Client: My target is the uncharacterized Chlamydia trachomatis protein CT_203: MTMEISHILEDLVYDNGVLPREAIEAAIVKHHQITPYLLKILEEAIDHVSDIIDDDCYQGHLYAMYLLAQFRETRALPLIIKLFSFEQDIPHAIAGDVLTEDLSRILASVCDDVALIQELIETPHVNPYVQAAAISSLVALVGVHKLSRETAIRYFGELLNYRLEKKPSFAWDSLVASICALYPKELFYPISKAFSAGLIDTSFISMEDVETIIHEESIDSCLKEVLSSTDLINDTLEEMEKWLERFPFES

My starting design is a 63-residue minibinder: VARDFFVSKSIDVLSAAISSAFSSISDDVSDDEKRRIELRILLLRIKLRMHRAYRKRMEEIER

This is the structural model for those sequences.
């Protein structure tokens, strides 16, 4: 199937109630030709974010993010960061559940410079679920051998100690969970201080959870789990099939 | 409508994964394998709690 680029782009941005499989497949085939246009979709989304929020049918920015992630297009990273740096509930309005489900893997897929992800985590007023996705993206980078565990743990210690605003937020919860995924023993004292300061929602993760991992696990066992469970964006159609739920539950 | 397509089933998927992992412990497994499965269950439960909290927040916004 040969679709012109303009037709592919039109099908990607307008929802007609059907997953645009043909357009996605054609975009993958025309990977190098379409990349500049996918980047432009993100640039236009940044410039017109309120129009995207008001238009329930527009989803071109979401498909562009998955395709650019599949392509490992690192020029997408600063654009995705800017798109998700809008404050308050704007990231939820533009991305829905992609924010919590796949943004971490999308960021990791396009990351060639962890400093940009670190800036996102540390920027005041960024939505805490975006900060959480950015923190989780560093664990994903460990999981694909693009960041060492030691570098991630050192940075997470800096976050616990002085780089994050000290008020309760989902970002703090995600930080402790991410440290636990990488084995938390080295950071036990700053973690315990965060719990004592009331920064962590104990309904999500408790000091008992942290202590259990320290006592029962090791760096090697935690790393084995992270390495075996981490997957970047490799096939946009496969990711879209996971989202597609048009048939009833099968118990 | 577009964001309706992107609605997560992760609570159901994670719940099923936890049940499946827990069932595999009841078989004849080594102590090392049991420990690894227990770590996976713990991490999945943390992730499940976070998804439930996120879902509640999104329901409040939708109201």
């Amino acid at each position: 199937m040969t679709m012109e680029i303009s037709h592919i782009l039109e099908d990607l941005v307008y929802d007609n109630g059907v997953l645009p499989r043909e357009a996605i497949e054609a975009a993958i085939v025309k990977h190098h030709q379409i990349t500049p246009y996918l980047l432009k979709i993100l640039e236009e989304a940044i410039d017109h974010v309120s129009d995207i929020i008001d238009d329930d049918c527009y989803q071109g920015h979401l498909y562009a993010m998955y395709l650019l992630a599949q392509f490992r297009e690192t020029r997408a990273l600063p654009l995705i960061i800017k798109l998700f740096s809008f404050e308050q509930d704007i990231p939820h309005a533009i991305a829905g559940d992609v924010l919590t489900e796949d943004l971490s893997r999308i960021l990791a897929s396009v990351c060639d410079d962890v400093a940009l992800i670190q800036e996102l985590i540390e920027t005041p007023h960024v939505n805490p679920y975006v900060q959480a996705a950015a923190i989780s993206s560093l664990v994903a980078l460990v999981g694909v051998h693009k960041l060492s565990r030691e570098t991630a743990i050192r940075y997470f210690g800096e976050l616990l100690n002085y780089r994050l605003e000290k008020k309760p937020s989902f970002a703090w919860d995600s930080l402790v969970a991410s440290i636990c995924a990488l084995y938390p023993k080295e950071l036990f004292y700053p973690i315990s201080k965060a719990f004592s300061a009331g920064l962590i929602d104990t309904s999500f993760i408790s000091m008992e959870d942290v202590e259990t991992i320290i006592h029962e696990e090791s760096i090697d066992s935690c790393l084995k789990e992270v390495l075996s469970s981490t997957d970047l964006i490799n096939d946009t159609l496969e990711e879209m099939e996971k989202w597609l739920e048009r048939f009833p539950f099968e118990s | 409508v577009a964001r309706d397509f992107f609605v997560s089933k992760s609570i159901d998927v994670l719940s099923a994964a936890i049940s499946s992992a827990f069932s595999s412990i009841s078989d004849d497994v080594s102590d090392d394998e049991k420990r690894r499965i227990e770590l996976r269950i713990l991490l999945l439960r943390i992730k499940l709690r976070m998804h439930r909290a996120y879902r509640k927040r999104m329901e409040e916004i939708e109201r």

Where does it sit?

Consultant: The binder's opening loop lies against target L62, Y63, V98, M240 and W243, passing the acidic D97 and E101. Its second helix runs from target E217 and I213, past A181 and F204, to H92 and Y129. Every structure and binding effect here is computed, and none is measured.

Client: Would ordering S8Y + R55N give me a better binder than I have now?

Consultant: No, a worse one is predicted, with no reliable pose. Binder S8 normally hydrogen-bonds to target D97 and E101, while R55 forms a salt bridge with D97. Disturbing both may release this acidic patch.

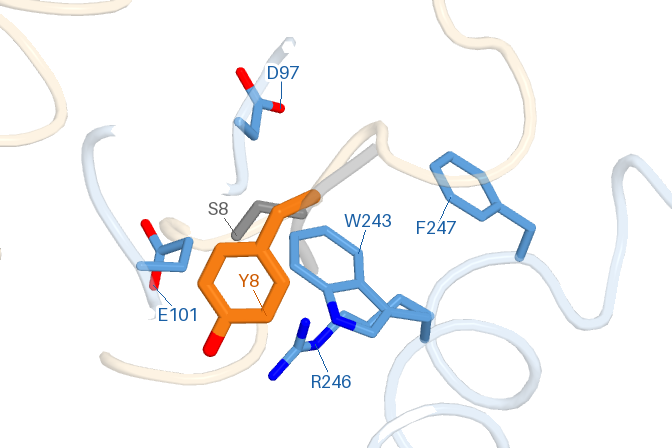
S8Y near target D97 and E101, with the old side chain gray, the new one orange and target residues blue. In every panel, a dashed line is a polar contact in that particular model; a bond that most other predictions lack is treated as absent in the text.

Client: How would you characterise the impact of L43F on the bound state?

Consultant: The modelled bound state is stabilised. Leucine, in the second helix, touches only target A181, whereas phenylalanine also reaches C180 and I213. The larger ring probably fills this hydrophobic patch better. This becomes the reference, our best design so far.

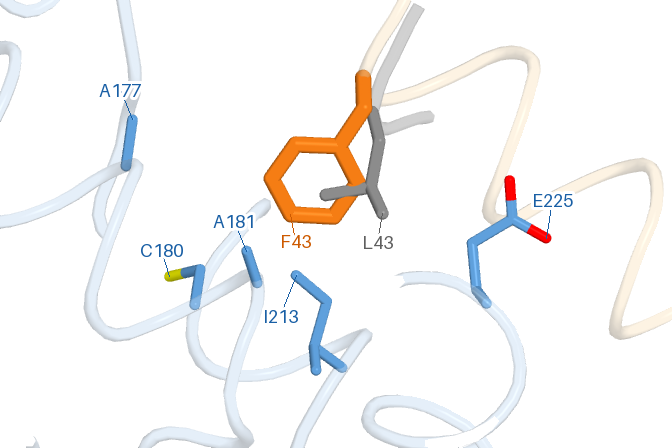
L43F with target C180, A181 and I213.

Client: Does A2M + F5G + F6E + S19A favour binding or disfavour it?

Consultant: It is predicted to disfavour it. Binder F5 and F6 give up their packing around target M240 and W243. M2 moves into the hydrophobic pocket F6 occupied, and S8 loses its hydrogen bonds, suggesting a displaced loop. Position 19 has no lasting contact either way.

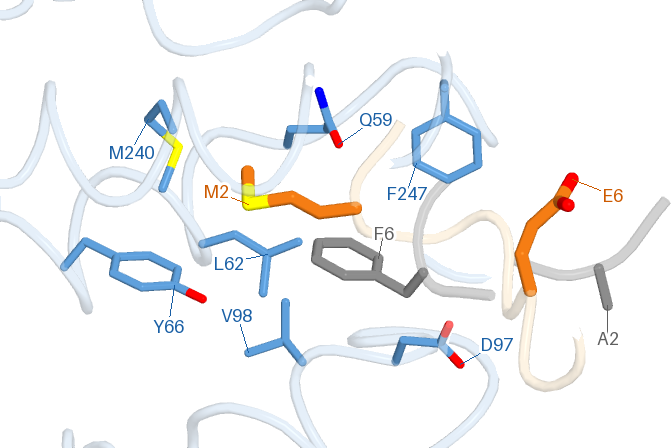
A2M and F6E with target L62, D97, V98 and M240.

Client: Would S8Q + R57V give me a better binder?

Consultant: No, a worse one, by prediction. Q8 keeps the backbone bond to target D97 but leaves E101 for W243, R246 and F247. V57 gives up arginine's bonds to target D89 and H92 and only grazes Y129. Either loss could matter.

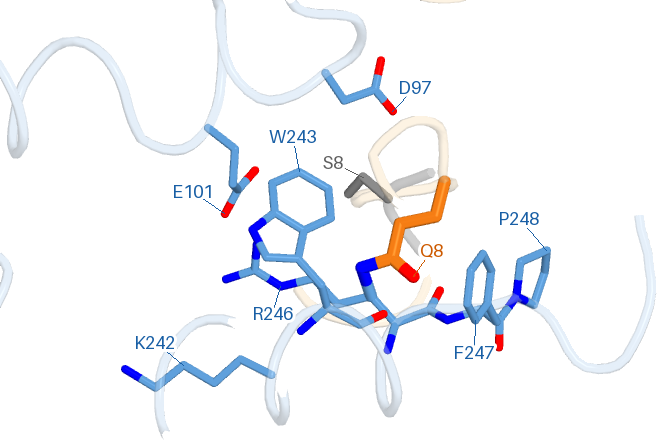
S8Q with target D97, E101, W243 and F247.

Client: What is the impact of A2Y + S10D + R40K + R55F on the bound state?

Consultant: It is greatly destabilised in the prediction, and no dependable pose emerges. D10 puts a negative charge where serine bonded to target E101, and F55 cannot form the salt bridge to D97. Both are plausible causes, though the other mutations may contribute.

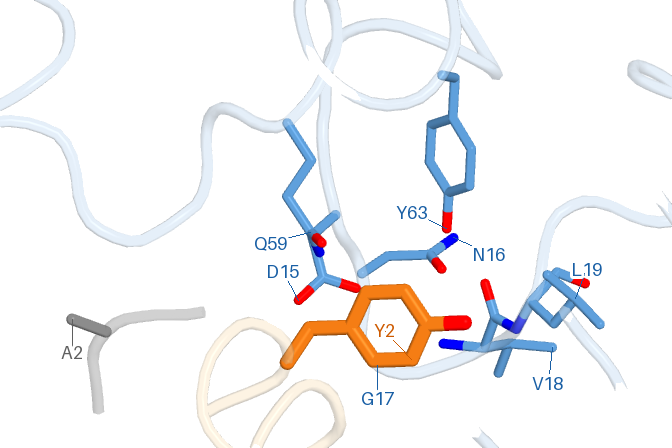
A2Y near target L19, Q59 and Y63.

Client: Does F5G + L42F favour binding?

Consultant: The prediction favours it, making this the reference. G5 surrenders packing on target L19, M240 and L244, merely brushing W243. F42 meets target D209 and I213, as leucine did. Its ring may cover them better, but the contacts alone don't explain the gain.

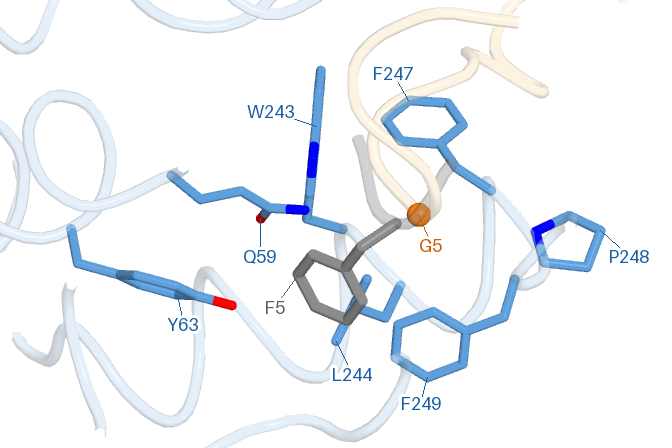
F5G with target W243 and L244.

Client: Would ordering A2M alone improve my binder?

Consultant: No, expect a worse binder. A2 has no stable contact, while methionine reaches target L62, Y66, M240 and W243. Meanwhile binder F6 loses L62 and V98, and S8 its backbone bond to D97. Methionine seems to compete for F6's pocket.

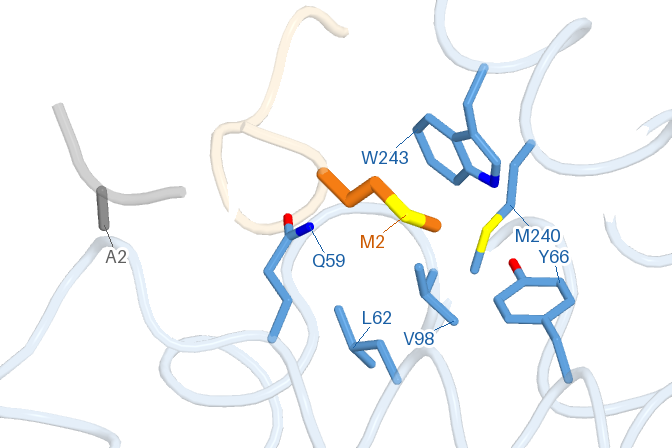
A2M with target L62, Y66, M240 and W243.

Client: How does D4S + R40S + A53S + Y54K affect the bound state?

Consultant: It is strongly destabilised in the model. S4 and S53 gain hydrogen bonds, to target D56 and Y129 among others, while S40 nearly leaves E225. K54 loses tyrosine's hydrogen bond to target H92 and pairs with D97, which binder R55 relinquishes. The new polar contacts apparently cannot make up for such losses.

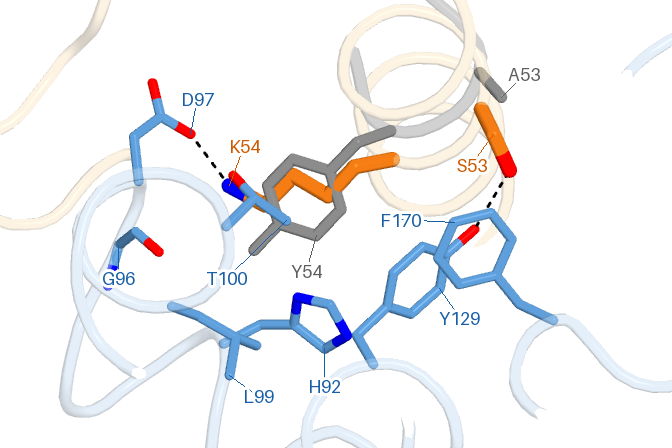
Y54K and A53S with target H92, D97, T100 and Y129.

Client: Does L39I + F42A + Y54R + R55K favour binding or disfavour it?

Consultant: It heavily disfavours predicted binding, leaving the pose uncertain. The mutations alter packing near target E217 and I213, remove the ring lying against H92 and Y129, and shorten D97's partner. With both ends of the helix changed, blame cannot be assigned.

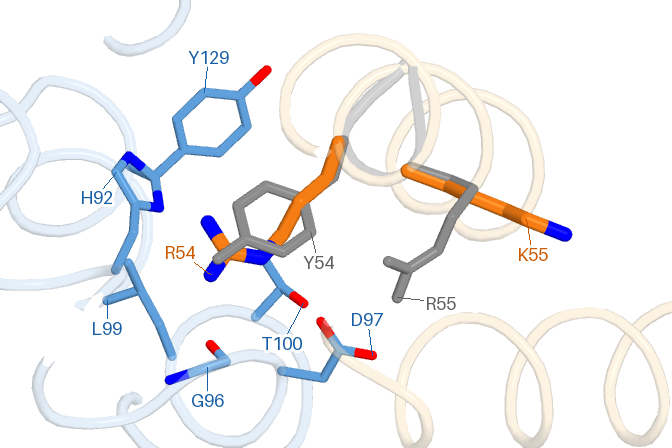
Y54R and R55K near target H92, D97 and Y129.

Client: Would H51R + I61L be a better binder to order?

Consultant: No, it is predicted to be worse. R51 turns a hydrogen bond with target E101 into a salt bridge, but loses T100 and approaches the positive R246, which may repel it. L61 keeps target D89 and adds H92. Binder F6 also slips off L62 and V98.

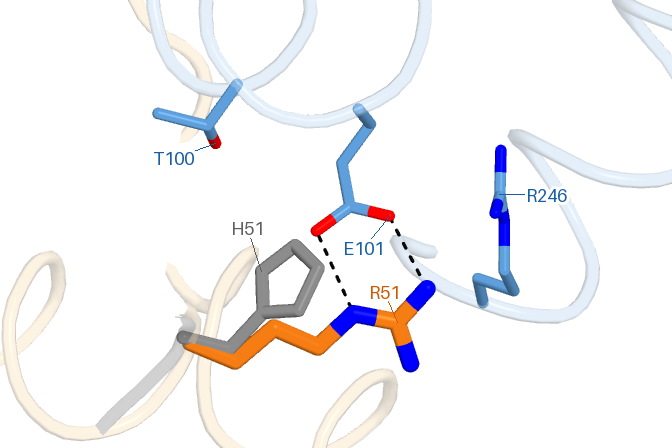
H51R with target T100, E101 and R246.

Client: How would you characterise the bound state with V7A + R35V + L39I + M50S?

Consultant: Severely destabilised, according to the model, with no trustworthy pose. Serine is probably too small and polar to replace M50 against target T100, F170 and F204. Binder R35 and L39 both rested on target E217, so they may matter too; V7 only skimmed D97.

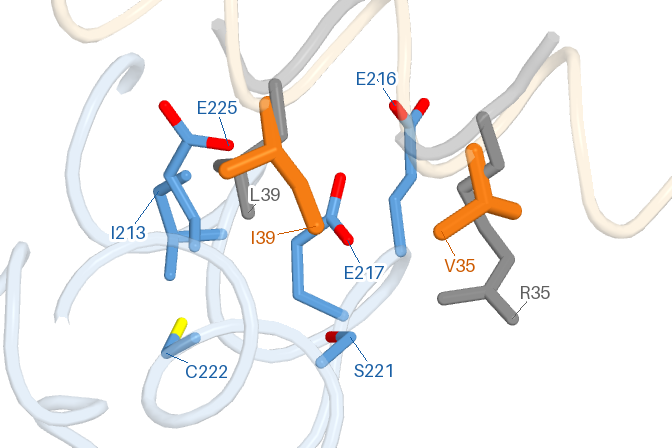
L39I and R35V with target E217, C222 and E225.

Client: Does F6A + V7H favour binding?

Consultant: It sharply disfavours it in the prediction. H7 gains hydrogen bonds to target D97 and T100, but A6 abandons L62, V98 and M240, and binder S8 loses D97 and E101. Alanine likely cannot anchor the loop as the ring does.

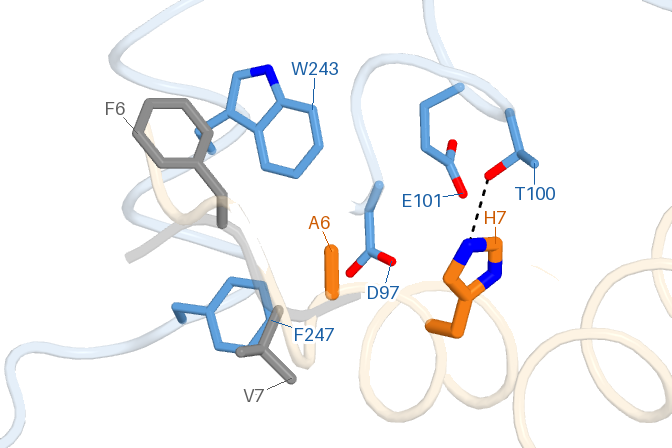
F6A and V7H with target D97, T100 and W243.

Client: Would ordering E59N give me a better binder?

Consultant: No, an equivalent one is predicted, so the reference stays. Neither side chain at this second-helix position holds a target contact, which probably explains the indifference.

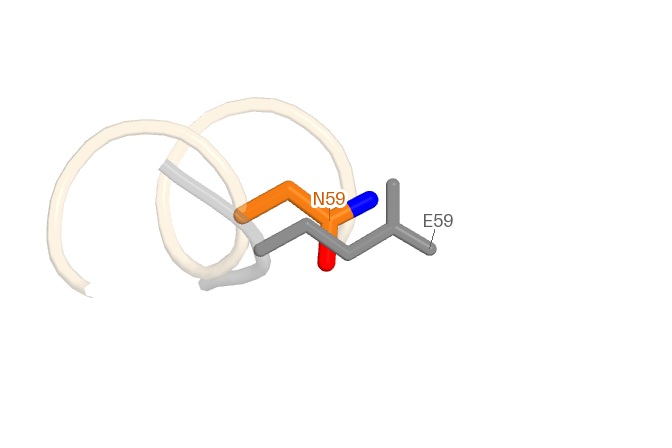
E59N, with no target residue close enough to draw.

Client: What impact does F43Y have on the bound state?

Consultant: The computed bound state is greatly destabilised. Tyrosine keeps the packing on target C180 and A181 and adds hydrogen bonds to their backbone. Burying a hydroxyl there may cost more than those bonds repay, or shift the binder: F6 and S8 lose contacts far away.

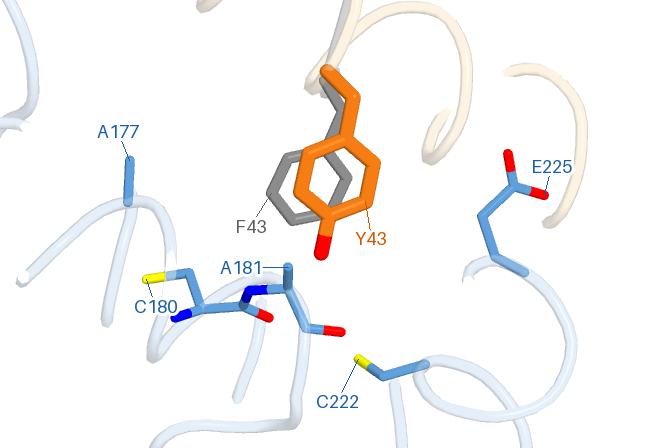
F43Y with target A177, C180 and A181.

Client: Does F6M + S8I favour binding or disfavour it?

Consultant: It is expected to disfavour it. M6 retains target W243 but loses L62, V98 and M240, so hydrophobicity alone may not suffice. I8 lacks serine's hydroxyl and loses both target D97 and E101.

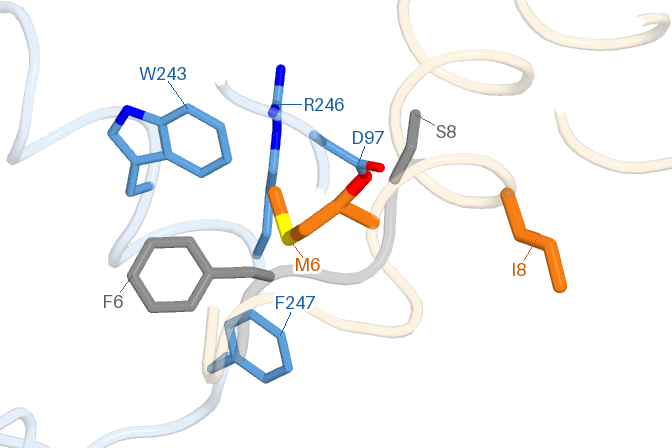
F6M and S8I with target D97, W243 and F247.

Client: Would A2M + G5Y + E38R + R57V give me a better binder?

Consultant: Yes, a better one is predicted, and it becomes the reference. Where glycine hardly touched, Y5 packs on target M240, W243 and L244 and hydrogen-bonds to M240's backbone. V57 trades the D89 salt bridge for packing on target H92 and Y129. R38, previously without contact, grazes target E216. M2 now stays out of F6's pocket, which may be why it is tolerated. No mutation can take sole credit.

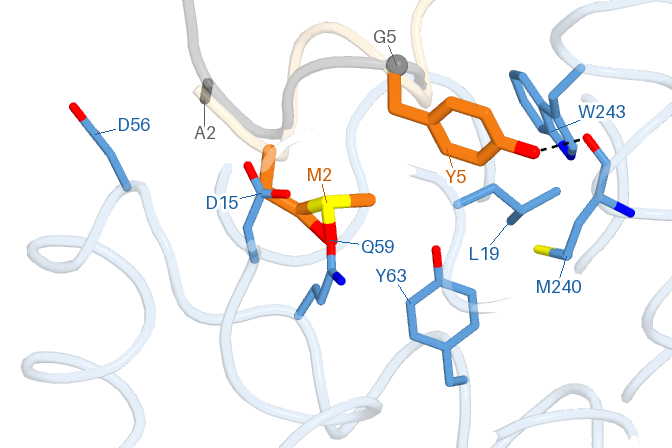
G5Y and A2M with target Q59, Y63, M240 and W243.

Client: How would you characterise the impact of K9F + D12F?

Consultant: The predicted bound state is destabilised. Position 9 moves from target F247 to the charged E245 and R246, probably poor partners for phenylalanine. Position 12, in the first helix, makes no lasting contact before or after. Binder Y54 also loses its hydrogen bond to target H92.

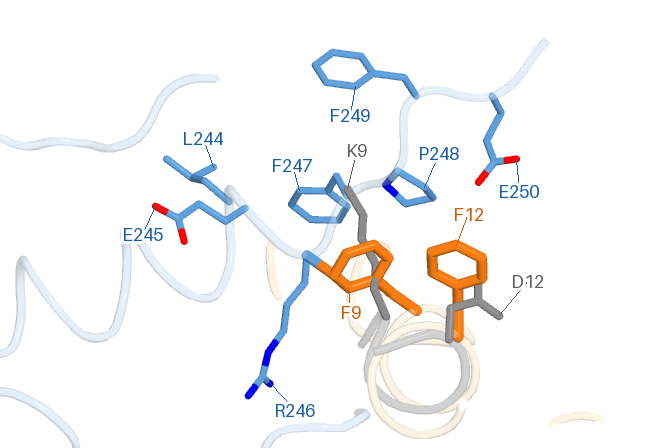
K9F and D12F with target E245, R246 and F247.

Client: Which design is best overall?

Consultant: The reference from the A2M + G5Y + E38R + R57V step, predicted to bind far better than the start. Relative to the start it carries A2M + F5Y + E38R + L42F + L43F + R57V: VMRDYFVSKSIDVLSAAISSAFSSISDDVSDDEKRRIRLRIFFLRIKLRMHRAYRKVMEEIER

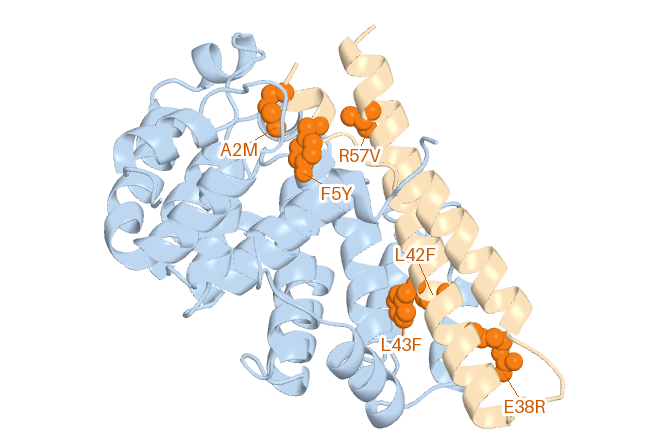
The final complex, with the target pale blue, the binder pale orange and changed side chains as orange spheres.

Client: What does this target want from a binder?

Consultant: The predictions favour phenylalanine at binder position 43, against target C180 and A181; that preference rests on single mutations. Combined mutations suggest keeping F6 in the pocket formed by target L62, V98, M240 and W243, with Y5 alongside. They also support hydrophobic F42 against target I213, M50 against F170, and aromatic Y54, with V57 nearby, against H92 and Y129.

Around target D97 and E101, they favour small polar serines at binder positions 8 and 10, histidine at 51 and arginine at 55.

Avoid a hydroxyl on ring 43, bulk at position 8, and side chains that displace F6. Extra hydrogen bonds or salt bridges do not reliably improve predicted binding, especially when existing anchors are lost.